The site on the SUF system Fe-S cluster assembly protein posed a mixed chemical problem. Along a helix and a neighbouring strand, acidic side chains and backbone polar groups lay among hydrophobic residues, so a binder had to cover nonpolar surface while replacing the hydrogen bonds that polar groups would otherwise make with water. All structures and binding outcomes described here were computed predictions, without experimental support.

The target sequence was: MDTGKIKEQIIEQIQTIYDPEIPVDIWELGLIYDIDVKEDGSVILLMTLTSPACPVAESLPMEVQEKVIGLAGVTDVDLRLVWDPPWSKERMSDEAKLALDMF

The binder began as this nanobody: QVQLQESGGGLVQAGGSLRLSCAASGSISDYRAVTWYRQAPGKQREWVATMYSTGRIKYASSVEGRFTLSRDNAKNTVYLQMNSLKPEDTAVYYCNLRGFLSEYWGQGTQVTVSS

In silico complex, binder last:
């Protein structure tokens, strides 16, 4: 119950964070691979970047971590960058793909 | 590769204090979090406290108000000051250093609190 609410709040925070090159929030962009909220409020978060050479490789994960740590009930945040599977634009939501194609 | 070495454990009476140290072989300031965990025999490992590179510190509710994290970047060392110790604090204490792509563990230091 509480872990599900915390997970929803984490997703809401992630939806406020945008990729500087692609005008889509990183949730809709498909950069978040997994969110695991434990009973003690610790969080394991797996995310990727659009490429390993992404210029925001240090700042974007830090921004995600900062927003998640700030949530009530969250104790420890273990955010991990992963490259497998590599990100591709097929991971974007259908809504995001449509919005980008129209512009 | 970073190596971590904990020290400062020992036997102490309830109500007493200990200061644990975690000395790193490289720069601690390059990592996003330094964390202490503890594990009593036959129990799962328990999160104790985390200091983030941004300066934010979080404590487990069981230790908040009694334990204090601090660090000395010049010595690449993190400290856990443990006051008002209870028998329930008896465990092996582990230091953990995390980046987004890496994680390092120390070998642990024993803390035993007698009543």

Residues were numbered sequentially along each chain, without an antibody numbering scheme. Each mutant was made from the running best, initially the starting design, and its substitutions were kept only where stated.

## Mutant 1: F100I/L101N

In the binder's CDR3, F100 lay against target P61, M62, L79 and L81 and shared a backbone hydrogen bond with L81, which binder L101 also touched. Relative to the running best, F100I/L101N was predicted to bind far worse. No reliable binding mode emerged, perhaps because both substitutions removed hydrophobic surface.

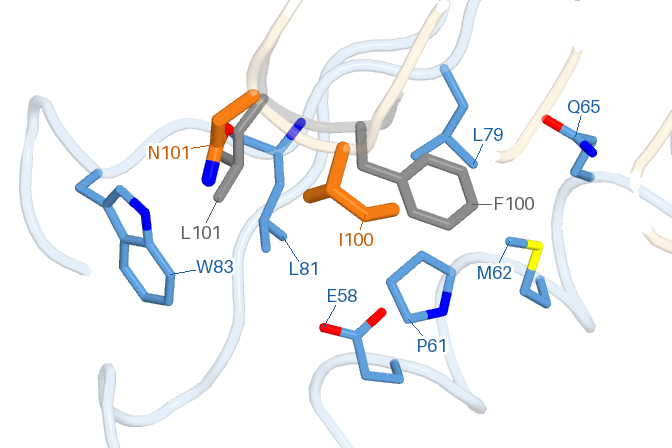
F100I/L101N near target P61, M62, L79 and L81, with old side chains in gray, new ones in orange and target residues in blue. Only one of the repeated predictions is pictured each time, with dashes for its possible hydrogen bonds; the description keeps to bonds found in a majority of the models.

## Mutant 2: R32N/T54R

R32 in CDR1 rested on target M62, and T54 in CDR2 hydrogen-bonded to target E66. With R32N/T54R, predicted affinity rose, and this mutant became the running best. N32 only grazed target M62 and Q65, while R54 lay against M62 and E66 without the hydrogen bond. These contacts did not explain the gain.

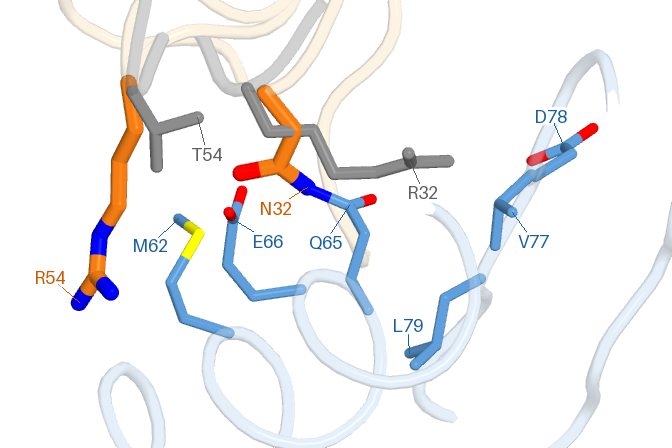
R32N/T54R beside target M62, Q65 and E66.

## Mutant 3: T50Q/K58F

In CDR2, T50 hydrogen-bonded to target D76, while K58 bonded to the target backbone at I69 and V74 and touched T75. Against the running best, T50Q/K58F lost heavily on predicted affinity. The binder could not be placed with confidence. Phenylalanine cannot donate lysine's hydrogen bonds, and glutamine may have been too long to replace threonine.

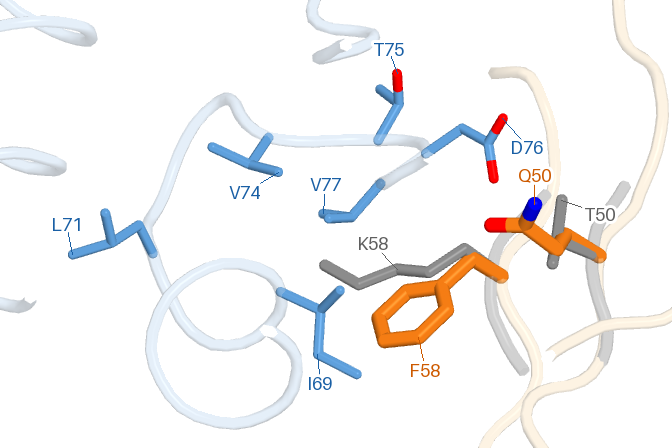
T50Q/K58F laid onto the earlier pose, near target I69, V74 and D76.

## Mutant 4: Y52F/R98F

Y52 in CDR2 contacted target Q65 and I69 and hydrogen-bonded to D76 and the V77 backbone. R98 in CDR3 bonded to that backbone too, and formed salt bridges with target D76 and D78. Y52F/R98F made the nanobody a far poorer predicted binder. No dependable complex was found, plausibly because neither phenylalanine could satisfy these polar groups.

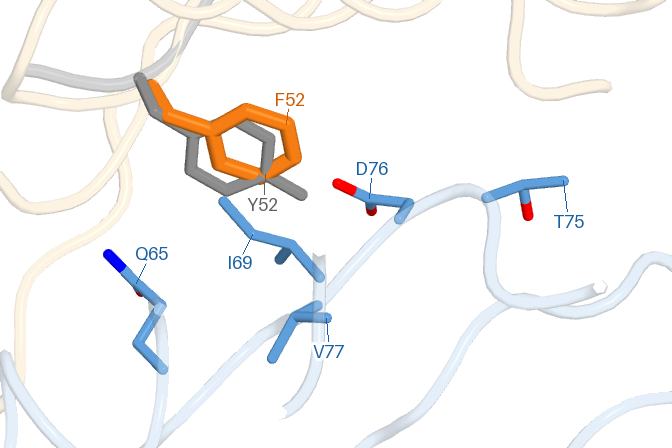
Y52F superposed on the earlier pose, beside target Q65, I69, D76 and V77.

## Mutant 5: R98L/F100Y

R98L/F100Y replaced the arginine bridging target D76 and D78 and added a hydroxyl to the ring lying on target P61, M62, Q65, L79 and L81. The predicted change in binding was a large decrease. The binder's position became uncertain, which could reflect the lost charge, a poorly accommodated hydroxyl, or both.

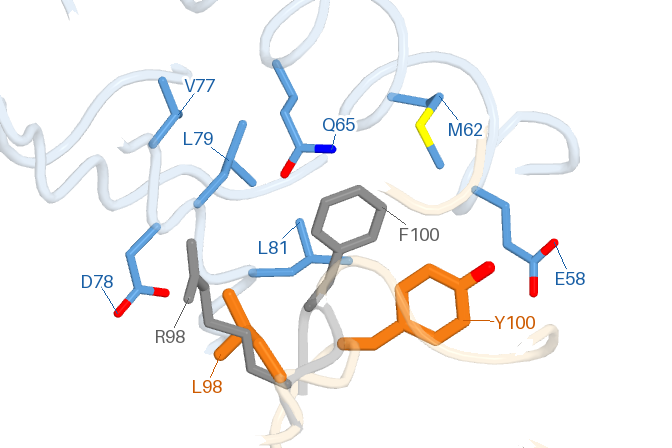
R98L/F100Y laid onto the earlier pose, near target M62, D78, L79 and L81.

## Mutant 6: K58Y/R98K

K58Y/R98K altered the lysine bonded to the target's I69 and V74 backbone and the arginine paired with its D76 and D78. The variant showed greatly reduced predicted binding and had no convincing placement. Keeping a positive charge at binder position 98 was insufficient in this pair, although either substitution might have been responsible.

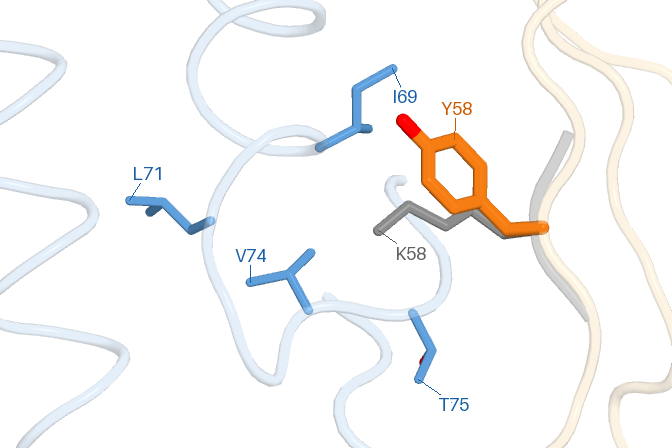
K58Y superposed on the earlier pose, beside target I69, V74 and T75.

## Mutant 7: Y52R/F100L

Y52R/F100L removed two aromatic rings, one beside target Q65, I69 and D76, the other on the patch around target M62 and L81. Relative to the running best, it was expected to bind far worse. Its interface could not be resolved, possibly because flexible side chains reproduced the rings' packing poorly.

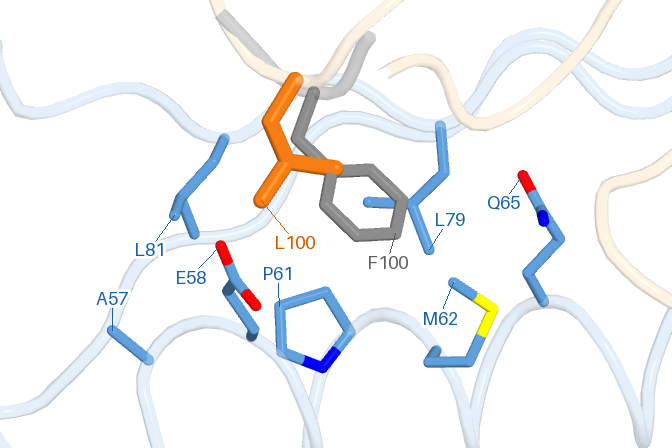
F100L laid onto the earlier pose, among target P61, M62, L79 and L81.

## Mutant 8: R54Y/R56S

In CDR2, R54 lay against target M62 and E66, and R56 against target I69. With R54Y/R56S, computed affinity fell sharply. Y54 touched all three residues and binder K58 gained packing against I69, but S56 scarcely reached it. Removing two positive charges near acidic E66 may have outweighed the added packing.

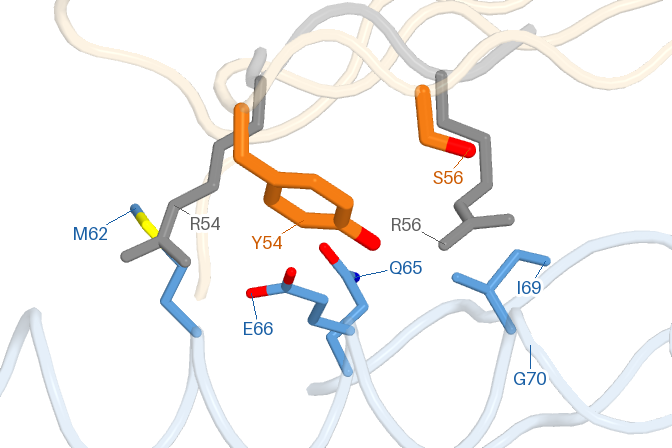
R54Y/R56S beside target M62, E66 and I69.

## Mutant 9: R54T

R54T restored the original threonine in place of the arginine lying on target M62 and E66. Against the running best, it won on predicted affinity and was carried forward. T54 regained its hydrogen bond to E66, suggesting that a short hydroxyl donor suited this position. The design now differed from the start only by R32N, which thus accounted for the earlier gain.

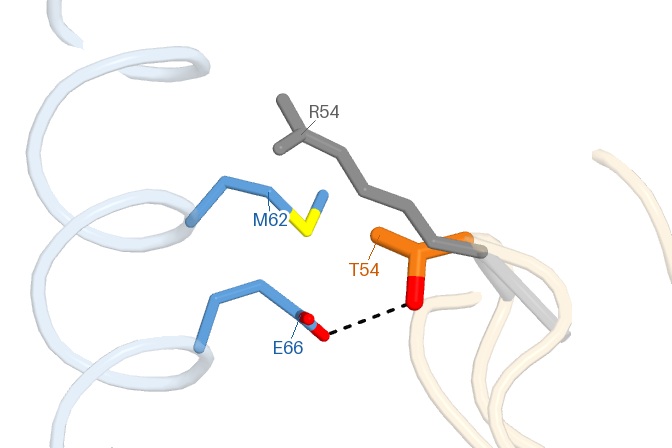
R54T next to target M62 and E66.

## Mutant 10: F100S

Binder F100 covered target P61, M62, L79 and L81. F100S made the nanobody a much poorer binder in the prediction, with no trustworthy bound arrangement. Serine could in principle retain the backbone hydrogen bond to L81, so this single substitution pointed to the ring's hydrophobic packing as the important loss.

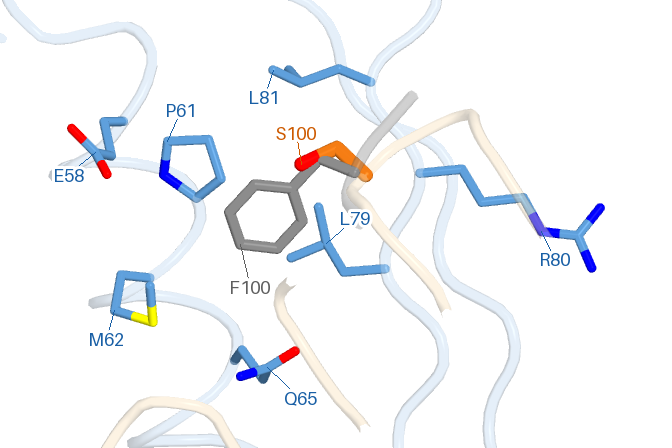
F100S superposed on the earlier pose, among target P61, M62, L79 and L81.

## Mutant 11: N32Y

In the running best, N32 hydrogen-bonded to target Q65. For N32Y, the computed change in binding was a decrease. Tyrosine leaned on Q65 and bonded to the target's L79 backbone instead. Its bulk may have fitted less well than a compact amide, as with the original arginine.

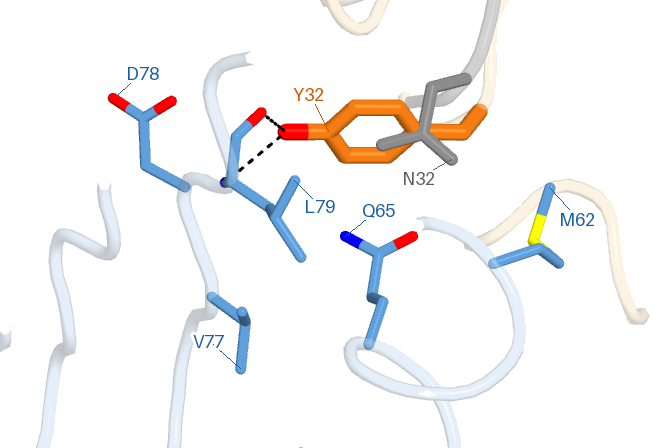
N32Y near target M62, Q65 and L79.

## Mutant 12: N32Q/S53K

N32Q/S53K lengthened the amide bonded to target Q65 and replaced a CDR2 serine that brushed target M62. The variant showed improved predicted binding and became the running best. Q32 only skimmed M62 and Q65, and K53 made no persistent contact, leaving the gain unexplained by direct interactions. Longer-range attraction between lysine and the acidic target was one possibility.

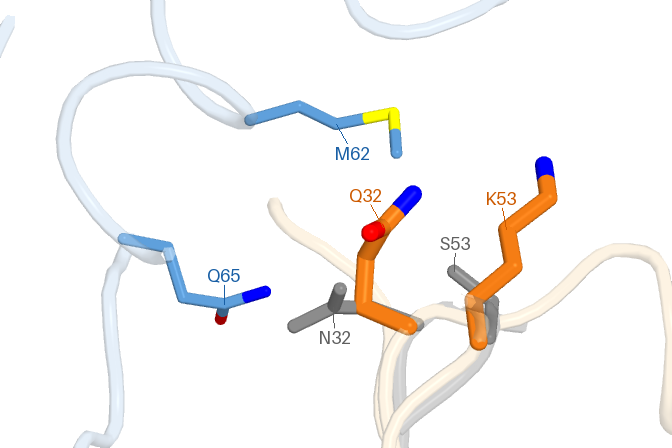
N32Q/S53K beside target M62 and Q65.

## Mutant 13: Q32V

Binder Q32 made only glancing contact with target M62 and Q65. Relative to the running best, Q32V was predicted to bind worse. Valine touched the same residues as lightly, so the contacts offered no explanation, although a polar amide may have better suited this edge of the interface.

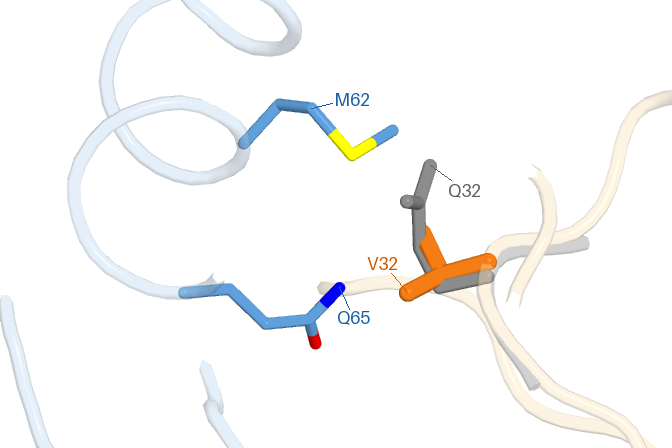
Q32V next to target M62 and Q65.

## Mutant 14: Y52V/F100Y

Binder Y52 hydrogen-bonded to target D76 and V77, while F100 occupied the patch around target M62 and L81. With Y52V/F100Y, modelled affinity fell steeply, and no well-defined complex remained. Valine lacked both ring and hydroxyl, and tyrosine brought polarity to a nonpolar surface; either could have caused the loss.

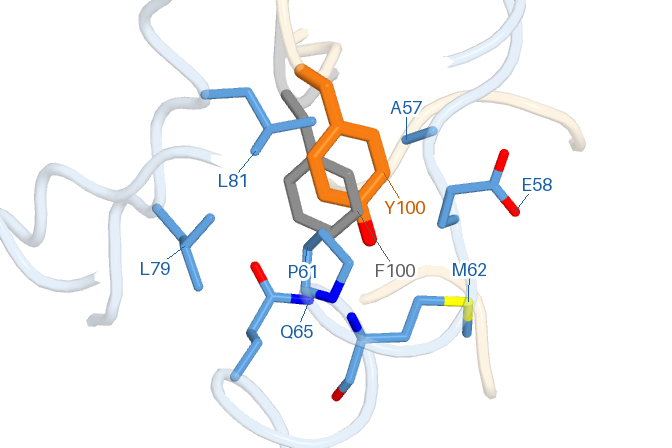
F100Y laid onto the earlier pose, among target P61, M62, L79 and L81.

## Mutant 15: R56L

Binder R56 now formed a salt bridge with target E66 besides touching I69. Against the running best, R56L roughly tied on predicted affinity and was not kept. Leucine preserved the I69 contact without the salt bridge, and binder T54 lost its hold on E66. Binder Y37 took over the hydrogen bond to target D76 from binder Y52, which gained one to the target's T75 backbone. The retained packing and rearranged bonds may have offset the losses.

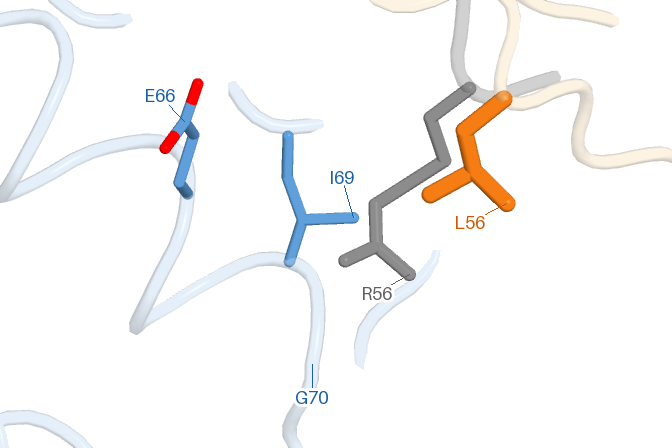
R56L beside target E66, I69 and G70.

## Mutant 16: R56K/F100L

R56K/F100L conservatively replaced the arginine contacting target E66 and I69 and the ring covering target P61, M62, L79 and L81. It made the nanobody a far poorer predicted binder. K56 lost the salt bridge and L100 lost M62, although binder K53 reached M62 and binder E103 paired with target R80. Since R56L had tolerated losing that bridge, F100L was the likelier cause, though it was not tested alone.

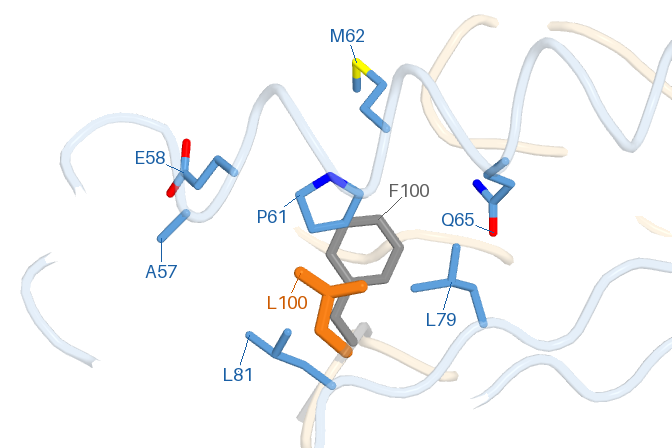
F100L among target P61, M62, L79 and L81.

## Mutant 17: R56S/K58R

Binder R56 engaged target E66 and I69, while K58 bonded to the target's I69 and V74 backbone and touched I69 and T75. For R56S/K58R, the predicted change in binding was a large decrease. S56 made no lasting contact, and R58 kept only the I69 hydrogen bond and the T75 contact. Reduced cover of I69 and the missing V74 bond may both have contributed.

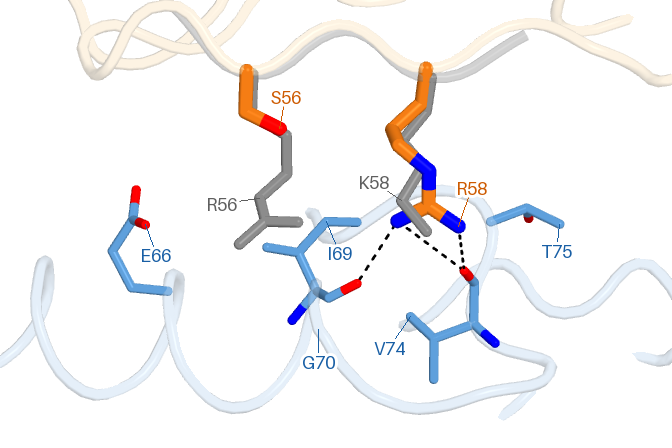
R56S/K58R near target E66, I69, V74 and T75.

## The resulting design and the target's preferences

The best design overall was mutant 12, which differed from the start by R32Q/S53K. It was predicted to bind far better than the starting nanobody, with moderate confidence in its modelled interface.

Its sequence was: QVQLQESGGGLVQAGGSLRLSCAASGSISDYQAVTWYRQAPGKQREWVATMYKTGRIKYASSVEGRFTLSRDNAKNTVYLQMNSLKPEDTAVYYCNLRGFLSEYWGQGTQVTVSS

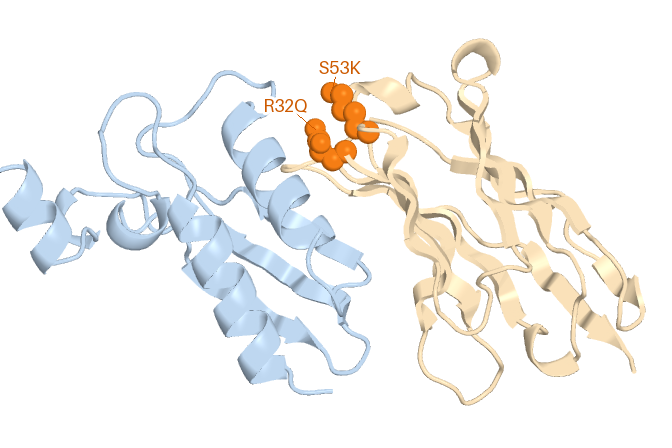
The final complex, with the target in pale blue, the binder in pale orange and the R32Q/S53K side chains as orange spheres.

The predictions favored a binder that combined a hydrophobic anchor with polar partners for the target's strand. The clearest preference was for phenylalanine at binder position 100, over target P61, M62, L79 and L81. Serine alone sharply reduced predicted binding, as did every pair containing isoleucine, leucine or tyrosine there. Binder T50, Y52 and R98 supplied hydroxyls and a positive charge around target D76 and D78, and binder K58 donated hydrogen bonds to the nearby backbone. Replacing these four was always unfavorable, although they were changed only in double mutants.

Along the target helix, the predictions favored threonine over arginine at binder position 54, facing target E66, and a side chain at 56 long enough to reach target I69, such as arginine or leucine. Both mutants with serine at 56 fared badly. The net gains arose at the rim, with a neutral amide at binder position 32, where arginine, tyrosine and valine were best avoided, and possibly with lysine at 53.